How does a small antibody domain hold on to a surface crowded with negative charge? That is the problem posed by the target, a DUF4253 domain-containing protein from an unclassified Nocardioides. Its site carries many acids (Glu22, Glu28, Glu33, Asp35, Glu42, Glu72, Glu74, Asp76), with greasy or aromatic patches between them (Trp18, Met25, Met69, Phe99) and a polar corner at Asn36. A binder has to answer the charge and still fill the patches.

The binder is a nanobody of 115 residues. Its loops CDR2 and CDR3 meet the target, helped by framework residues. Numbering runs sequentially along each chain, not by an antibody scheme. Every structure and outcome here comes from a prediction model; no assay has measured any of this binding.

Target sequence: MYSKPYDEMTRLEQKMFWAVREGAMLHELPMSEVDNPGSDNEVRWPAEQPEDCAGVLLRWFDEGLVGVMTTEDERDLPSAEARRVLADHEAWSSTHSLFITDSGDAALI

Starting binder sequence: QVQLQESGGGLVQPGGSLRLSCAASGSDFSAYGYGWYRQPPGKQREWVATISTDGNTRYADSVKGRFAISRDNAKNTVYLQMNDLKPEDTAVYYCNAFLGRHRSWGQGTQVTVSS

Predicted complex (target, then binder):
């Protein structure tokens, strides 16, 4: 079974790990964010290049770990369309969101 | 499936505060993560904050230090405390629940920040 522990992920992969598990909308993936602000557990996530985000997600998509759905009615995109949407990072918008597959939930730990 | 109902929106002056509530029903509340999103007029929906099952919080930089997300597992409710509100915070605010690929959205509550 494929498995990639969180501790072995790059910082970019760790950012995308949370995005996938939280069902992030595509246009927000490169944006900076902060975890647990003001605490000893604070983590700052810098802004990323959209193409770098797409690279991580396409690898996980090709491994069957993540998918793309429409944001409003949560309809899964067919595989070829989902891949095209992920690759076209210049056109990312709120109309599409990520989801984690059963395989991804088991593999990205 | 989780059903979500937001409340607490309204009209407030700049610099003011509001507290939004999101009541969840229909599933085990503690098993889900929750988030707040907003859609400003004429703009795309954008993420605001997330709270995980273990209580970790995440925020968009635009609201860090002004907004605080929390959850009360005994009341099956998620909150968004919004302080130091600005006109650009005007939006419909939506609650979201997530567990794996299971996602649910509320119907939204309007927040208007106007002088």
């Amino acid at each position: 079974m494929y498995s990639k522990p969180y501790d072995e992920m790059t910082r970019l992969e760790q950012k995308m790990f949370w995005a996938v598990r939280e069902g992030a909308m595509l246009h927000e993936l490169p944006m900076s964010e902060v975890d647990n602000p003001g605490s000893d557990n604070e983590v700052r996530w810098p802004a990323e290049q959209p193409e770098d985000c797409a690279g991580v997600l396409l690898r996980w998509f090709d491994e069957g770990l993540v998918g793309v759905m429409t944001t409003e009615d949560e309809r899964d995109l067919p595989s070829a369309e989902a891949r095209r949407v992920l690759a076209d990072h210049e056109a990312w918008s709120s109309t599409h969101s990520l989801f984690i597959t059963d395989s991804g939930d088991a593999a990205l730990i | 499936q989780v059903q979500l109902q937001e409340s607490g929106g309204g009209l407030v002056q700049p610099g003011g505060s509001l507290r939004l509530s999101c009541a969840a029903s229909g599933s085990d509340f503690s098993a889900y993560g929750y988030g707040w999103y907003r859609q400003p007029p004429g703009k795309q929906r954008e993420w605001v904050a997330t709270i995980s099952t273990d209580g970790n919080t995440r925020y968009a930089d635009s609201v860090k230090g002004r907004f605080a997300i929390s959850r009360d597992n005994a009341k099956n409710t998620v909150y968004l405390q919004m302080n130091d509100l600005k006109p650009e915070d005007t939006a419909v605010y939506y609650c979201n629940a997530f567990l794996g690929r299971h996602r649910s959205w509320g119907q939204g509550t309007q927040v208007t920040v106007s002088s």

At the start, the binder's Arg58 (CDR2) forms salt bridges with target Glu22, Glu33 and Asp35, and its Arg101 (CDR3) forms one with Asp76. This starting binder is the first incumbent; each design below is compared with the incumbent of its moment.

## Design 1

What would you expect if p.Thr57Arg/p.Arg58Leu/p.Arg103Leu were applied to the binder and then tested against the target?

Result: Expect much weaker binding, by prediction. The incumbent stays. In it, Thr57 (CDR2) bonds to target Asn36 through its backbone, Arg58 pairs with three acids, and Arg103 (CDR3) hydrogen-bonds to Ser97 and the backbone of Gly23. With the edits, the model finds no dependable docking. Leucine cannot pair with acids, which probably hurts at position 58, though the three edits are not separated.

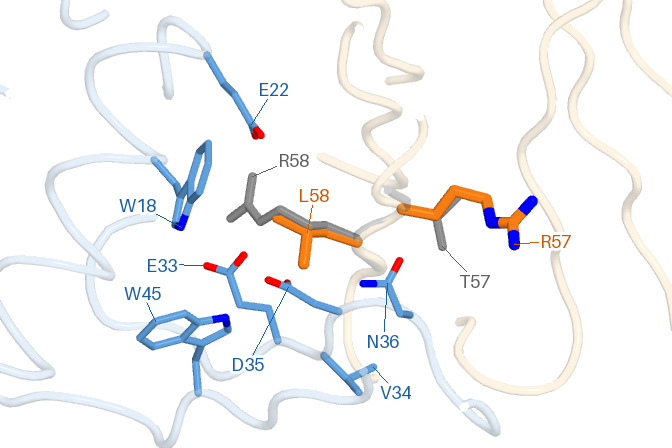
Close-up of p.Thr57Arg/p.Arg58Leu laid onto the earlier pose, old side chains gray, new ones orange, and target residues including Glu22, Glu33, Asp35 and Asn36 blue. These views use one predicted model apiece and draw its polar contacts as dashes; the discussion ignores those that don't recur across predictions.

## Design 2

For a short answer, if you would be so kind: what is the expected effect of p.Arg103Gly on binding?

Result: Expected to have about no effect, so the edit is not carried forward. Arg103 gives up its side-chain contacts with target Gly23, Met69 and Ser97. Gly103 instead makes a backbone hydrogen bond to Glu74, and the binder's Trp105 gains contact with Thr71. These gains may offset the loss, which suggests that the arginine side chain is not essential here.

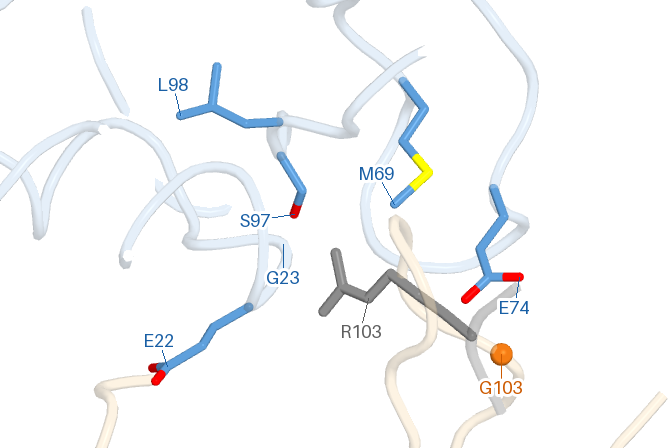
Close-up of p.Arg103Gly with target residues including Gly23, Met69, Glu74 and Ser97.

## Design 3

Would p.Asn56Tyr/p.Tyr59Gly/p.Arg103Lys be a step backward for this binder?

Result: No, a predicted step forward, and all three edits are carried into the new incumbent. In CDR2, Asn56 touches only target Asn36, whereas Tyr56 also reaches Trp18 and Asp35, with a hydrogen bond to Asp35. Gly59 loses the tyrosine's contact with Pro37 but keeps the backbone bond with Val34. In CDR3, Lys103 still bonds to the backbone of Gly23 and adds a backbone bond to Glu74. Tyrosine's mix of ring and hydroxyl plausibly suits a spot with both an aromatic and an acid, but the gain belongs to the trio.

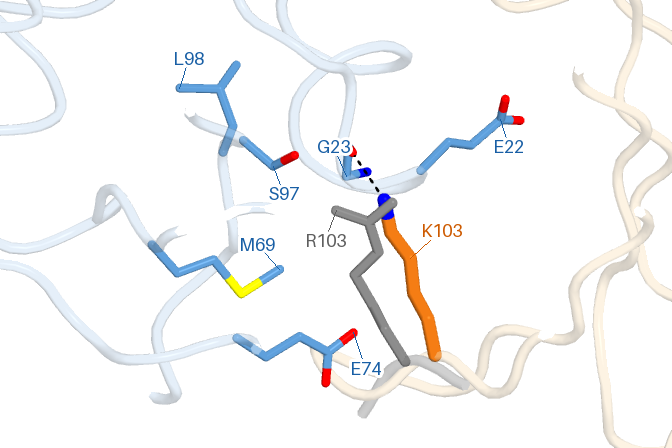
Close-up of p.Arg103Lys with target residues including Glu22, Gly23, Met69 and Glu74.

## Design 4

What would you expect if p.Thr50Ile/p.Tyr56Gly/p.Thr57Arg were applied to the incumbent and then tested against the target?

Result: Expect much weaker binding, the model suggests; the incumbent stays. All three positions lie in CDR2. Thr50 hydrogen-bonds to target Glu22, Tyr56 covers Trp18, Asp35 and Asn36, and Thr57 bonds to Asn36. The edited binder has no reliable predicted placement. Glycine has no side chain to replace the tyrosine, a likely part of the loss, but the design cannot say how much each edit contributes.

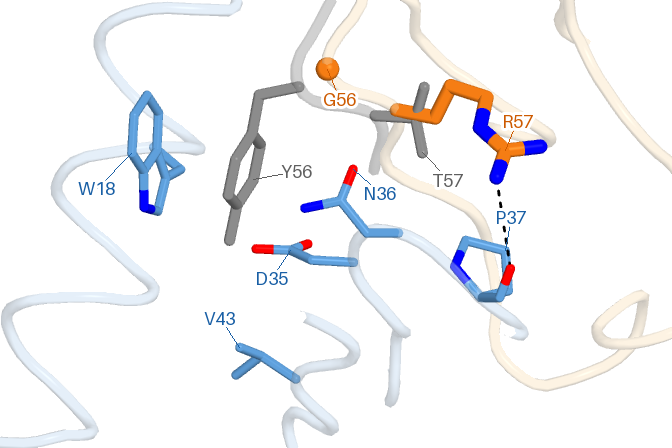
Close-up of p.Tyr56Gly/p.Thr57Arg with target residues including Trp18, Asp35, Asn36 and Pro37.

## Design 5

In brief, what is the expected effect of p.Ser52Thr/p.Arg101Lys on binding?

Result: Expected to enhance binding, and both edits join the incumbent. Ser52 (CDR2) has no lasting contact with the target, while Thr52 rests against Trp18. In CDR3, Lys101 keeps the salt bridge with Asp76 and the contact with Phe99, and adds Met69. Threonine's extra methyl group may help beside the tryptophan; which edit matters more is unknown.

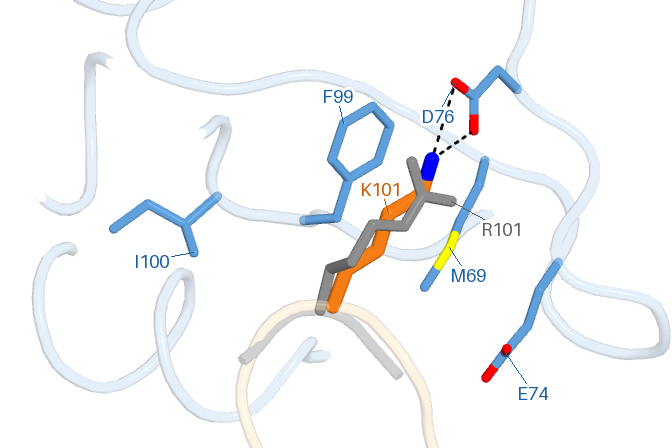
Close-up of p.Arg101Lys with target residues including Met69, Asp76 and Phe99.

## Design 6

Would p.Gly59Tyr/p.Lys101Arg/p.Lys103Arg, which restores three starting residues, be a step backward?

Result: Yes, predicted binding worsens greatly, and the incumbent stays. The edited positions themselves look well occupied: Tyr59 regains target Pro37, Arg101 keeps its salt bridge with Asp76, and Arg103 bonds to the backbone of Glu22. The losses are elsewhere. Thr52 and Tyr56 both leave Trp18, and framework Asp61 loses a backbone bond with Ser32. A bulky Tyr59 may disturb its CDR2 neighbors, but this is only a guess, since three edits change together.

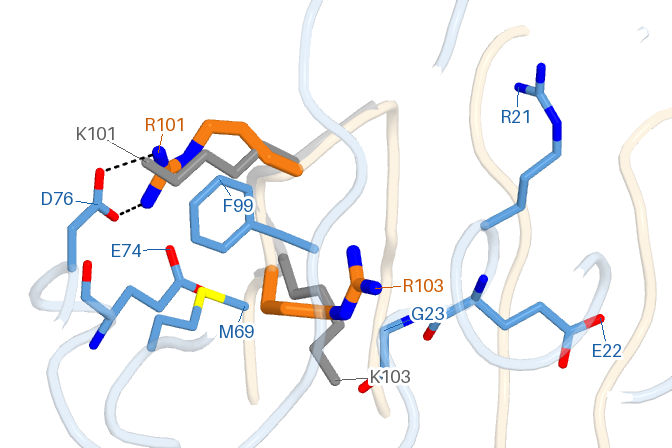
Close-up of p.Lys101Arg/p.Lys103Arg with target residues including Glu22, Gly23, Glu74, Asp76 and Phe99.

## Design 7

What would you expect if p.Tyr56Lys/p.Arg58Gly/p.Lys103Asn were applied to the incumbent and then tested?

Result: Expect much weaker binding, likely; nothing is carried forward. Before the edits, Tyr56 spans target Trp18, Asp35 and Asn36, Arg58 pairs with Glu22 and Glu33, and Lys103 bonds to the backbone of Gly23. Afterward, the predicted docking is too uncertain to read. Lys56 adds a positive charge, but Gly58 removes one from among the acids, a plausible cause that the design does not isolate.

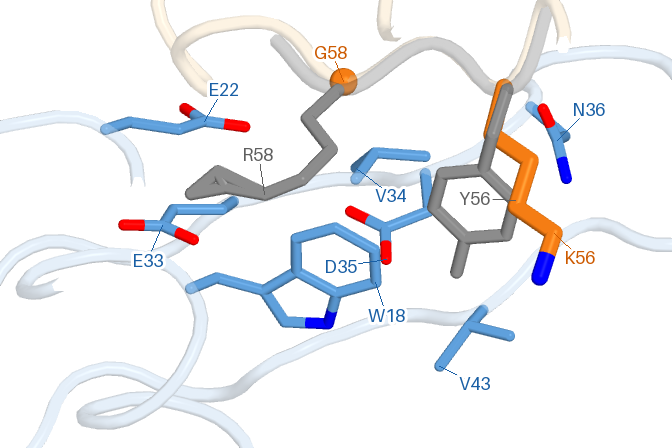
Close-up of p.Tyr56Lys/p.Arg58Gly laid onto the earlier pose, with target residues including Trp18, Glu22, Glu33 and Asp35.

## Design 8

For a one-line report, what is the expected effect of p.Thr57Met on binding?

Result: Expected to enhance binding, so Met57 enters the incumbent. Yet the contacts do not show why. Position 57 in CDR2 keeps its backbone bonds to target Asn36, while the threonine side chain's own bond to that residue's backbone disappears. Framework Lys64 also moves off Arg44, a residue of like charge. What the design does show is that the threonine side chain can be replaced.

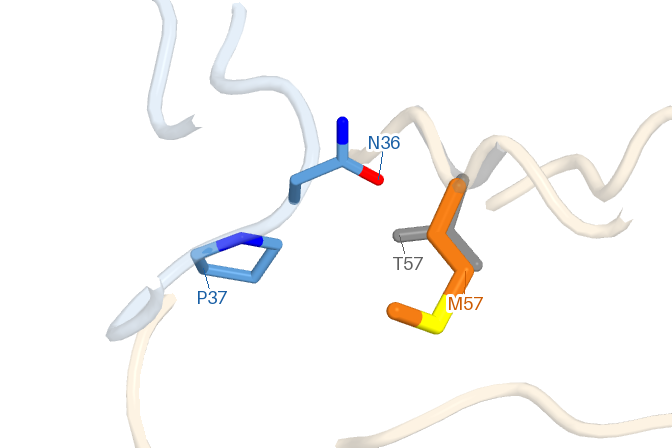
Close-up of p.Thr57Met with target residues Asn36 and Pro37.

## Design 9

Would p.Arg58Lys/p.His102Arg be a step backward for this binder?

Result: Yes, binding is predicted to worsen greatly, and the incumbent stays. Arg58 lies against target Trp18, Glu22 and Asp35 and pairs with Glu22 and Glu33; His102 (CDR3) hydrogen-bonds to Glu74. Both replacements can carry positive charge, yet no trustworthy pose emerges. Charge alone may therefore not be enough, though the pair leaves open which edit does the harm.

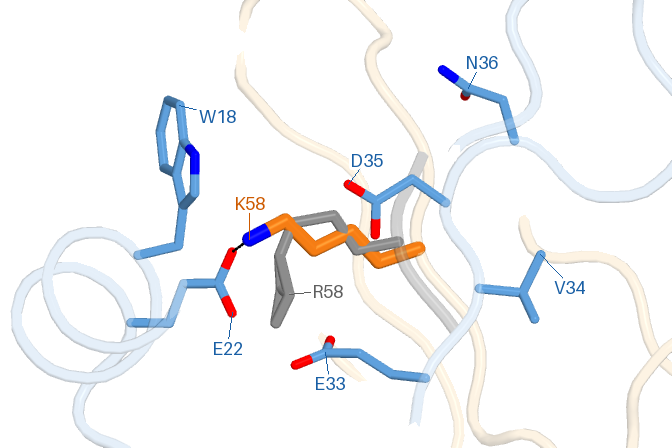
Close-up of p.Arg58Lys with target residues including Trp18, Glu22, Glu33 and Asp35.

## Design 10

What would you expect if p.Gly55Gln/p.Met57Arg/p.Phe98Leu were applied to the incumbent and then tested?

Result: Expect stronger binding, probably, and all three edits are carried forward. The listed contacts hardly change, so they do not explain the gain. Residue 55 (CDR2) only grazes target Asn36 before and after, residue 57 keeps its backbone bonds there, and residue 98 (CDR3) stays against Glu22. Arg57, present in two earlier losing combinations, is evidently tolerated in this one.

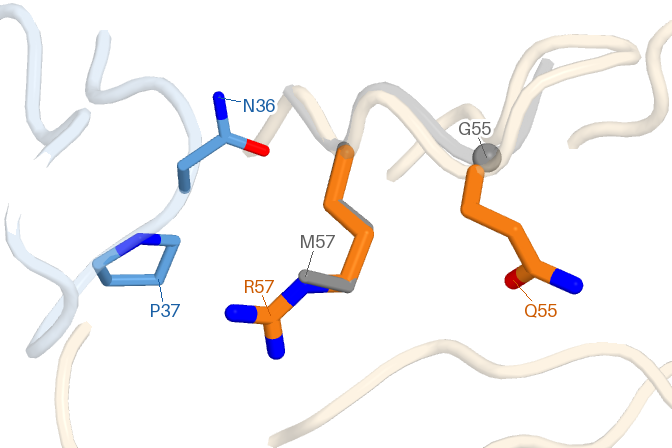
Close-up of p.Gly55Gln/p.Met57Arg with target residues Asn36 and Pro37.

## Design 11

Briefly, what is the expected effect of p.Tyr56Phe/p.Arg58Ile/p.Leu98Met on binding?

Result: Expected to diminish binding greatly; the incumbent stays. Tyr56 has a hydrogen bond to target Asp35, Arg58 has salt bridges with Glu22, Glu33 and Asp35, and Leu98 sits against Glu22. No firm docked arrangement is predicted once they change. Phenylalanine lacks the hydroxyl and isoleucine lacks the charge, so the acids probably go unanswered, though the shares are unknown.

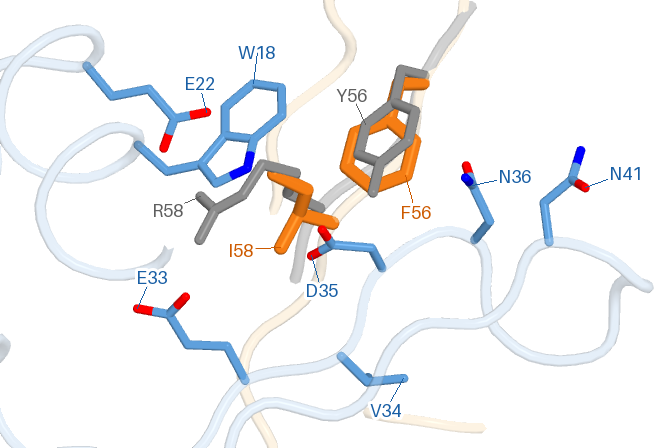
Close-up of p.Tyr56Phe/p.Arg58Ile laid onto the earlier pose, with target residues including Trp18, Glu22, Glu33 and Asp35.

## Design 12

Would p.Arg58Asn, on its own, be a step backward?

Result: Yes, predicted binding worsens greatly, and Arg58 is kept. The arginine touches target Trp18, Glu22 and Asp35 and pairs with Glu22, Glu33 and Asp35. Asn58 holds no lasting contact, and the whole binder settles in a different pose. Asparagine is polar but shorter and uncharged, so it likely cannot replace those salt bridges. Here a single edit carries the whole effect.

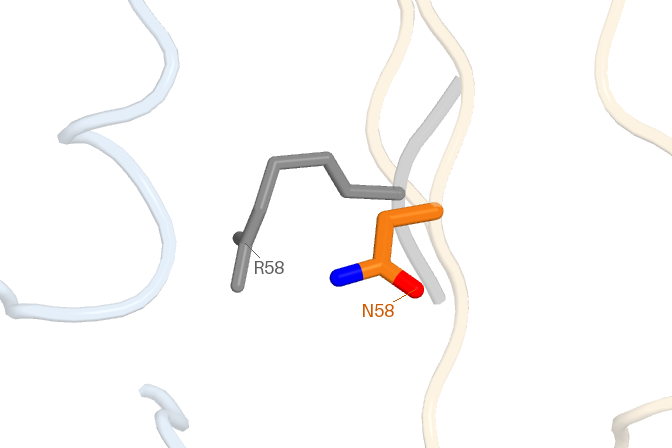
Close-up of p.Arg58Asn with the old binder laid onto the new pose, where no target residue lies close enough to be drawn.

## Design 13

What would you expect if p.Gln55Leu/p.Arg57Asn were applied to the incumbent and then tested?

Result: Expect much weaker binding, likely; the incumbent stays. Leu55 still only brushes target Asn36, and Asn57 keeps the same backbone bonds to it. Away from the edits, Thr52 loses Trp18 and Leu98 loses Glu22. Losing Arg57's positive charge near an acidic surface may contribute, but the contacts do not settle the matter.

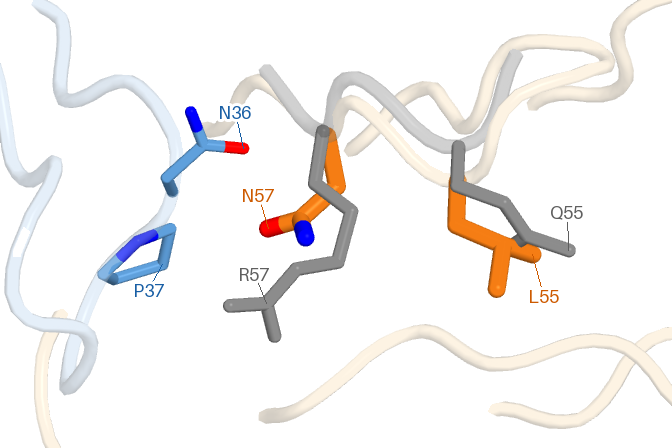
Close-up of p.Gln55Leu/p.Arg57Asn with target residues Asn36 and Pro37.

## Design 14

In short, what is the expected effect of p.Tyr56Trp/p.Arg57Leu/p.Arg58Gly on binding?

Result: Expected to diminish binding greatly, with nothing carried forward. The incumbent's Tyr56 meets target Trp18, Asp35 and Asn36, Arg57 holds Asn36 by its backbone, and Arg58 pairs with three acids. The edited CDR2 has no convincing predicted pose. Two positive charges vanish together, a probable handicap here; whether Trp56 could work by itself remains untested.

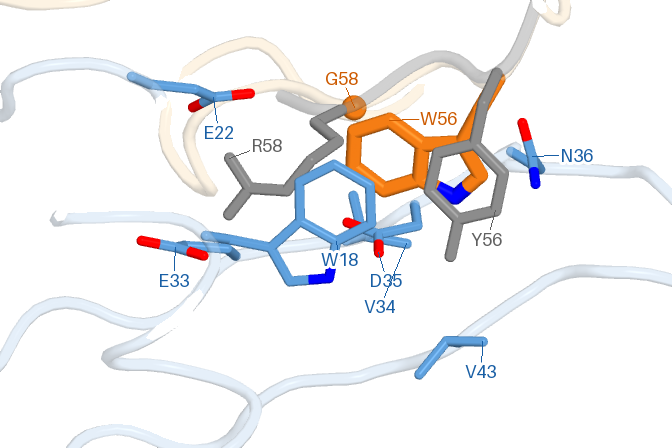
Close-up of p.Tyr56Trp/p.Arg58Gly laid onto the earlier pose, with target residues including Trp18, Glu22, Glu33 and Asp35.

## Design 15

Would p.Thr50His/p.Arg58His/p.His102Tyr be a step backward?

Result: Yes, a large one by prediction, and the incumbent stays. Thr50 rests against target Glu22, Arg58 pairs with Glu22, Glu33 and Asp35, and His102 hydrogen-bonds to Glu74. The model cannot place the edited binder with confidence. Histidine is mostly uncharged at neutral pH, so His58 is probably a poor stand-in for arginine, but the other edits may matter too.

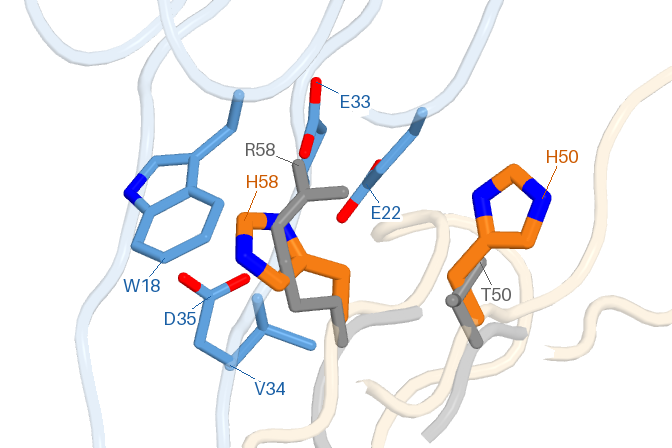
Close-up of p.Thr50His/p.Arg58His with target residues including Trp18, Glu22, Glu33 and Asp35.

## Design 16

What would you expect if p.Tyr56Phe/p.Arg58Lys/p.His102Trp were applied to the incumbent and then tested?

Result: Expect much weaker binding, likely; the incumbent stays. Tyr56's hydrogen bond to target Asp35, Arg58's three salt bridges and His102's bond to Glu74 are all at stake, and no secure pose replaces them. Lys58 keeps the charge, but Phe56 cannot form the tyrosine's hydrogen bond, which may add to the loss. The edits are not separated.

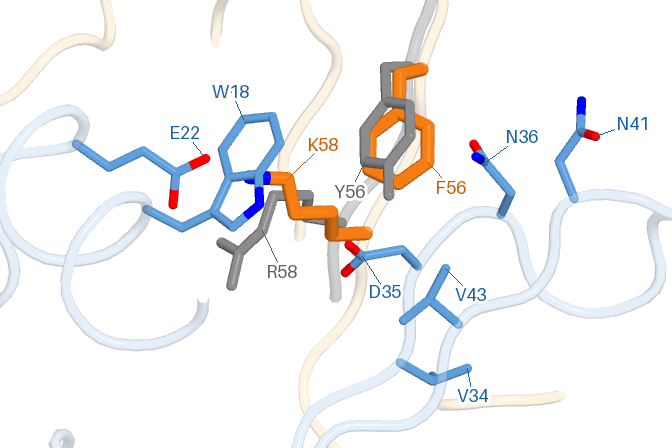
Close-up of p.Tyr56Phe/p.Arg58Lys laid onto the earlier pose, with target residues including Trp18, Glu22, Asp35 and Asn36.

## The final binder

Which design stands at the end? It is the incumbent set by Design 10, predicted to bind far better than the starting binder.

Final binder sequence: QVQLQESGGGLVQPGGSLRLSCAASGSDFSAYGYGWYRQPPGKQREWVATITTDQYRRGADSVKGRFAISRDNAKNTVYLQMNDLKPEDTAVYYCNALLGKHKSWGQGTQVTVSS

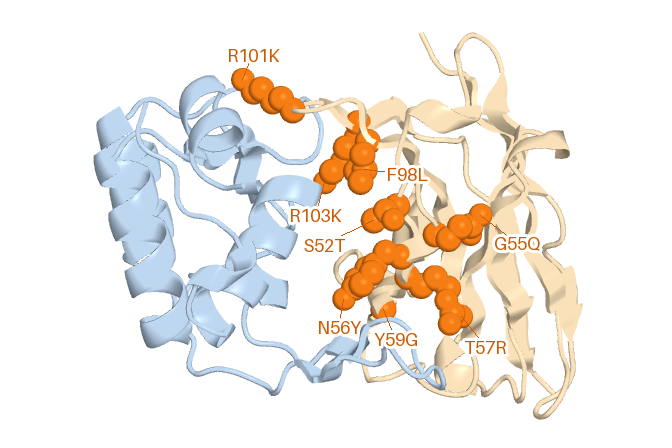
The whole final complex, target pale blue and binder pale orange, with the side chains that differ from the start shown as orange spheres.

## What does this target want from a binder?

Above all, the predictions favor arginine at position 58, facing Glu22, Glu33 and Asp35. Asparagine alone is enough to undo the pose, and every combination that replaces Arg58, even with lysine, fares far worse. Uncharged residues are best avoided there.

Next to it, tyrosine at 56 looks well suited to Trp18, Asp35 and Asn36. It arrives in a winning trio, and glycine, lysine, phenylalanine and tryptophan appear only in losing combinations, so its own share is unproven. The small residues Thr52, beside Trp18, and Gly59, bonded to Val34 through its backbone, also come in with gains. Thr50, against Glu22, is best left alone for now.

Position 57 holds Asn36 through its backbone, so its side chain has some freedom: methionine is favored over threonine, and arginine is accepted in the final setting.

In CDR3, the predictions favor lysine at 101 for Asp76, Met69 and Phe99, and lysine at 103 near Gly23 and Glu74, although glycine at 103 costs little in the starting binder. Leu98 and His102 belong to the best design, but no edit tests either alone.

The framework contacts, such as Tyr37 and Arg45 on Met25 and Gln44 on His27, are never varied, so their importance remains open. The broad advice is to meet the acids with well-placed positive charge, give Trp18 something to rest against, and change position 58 last.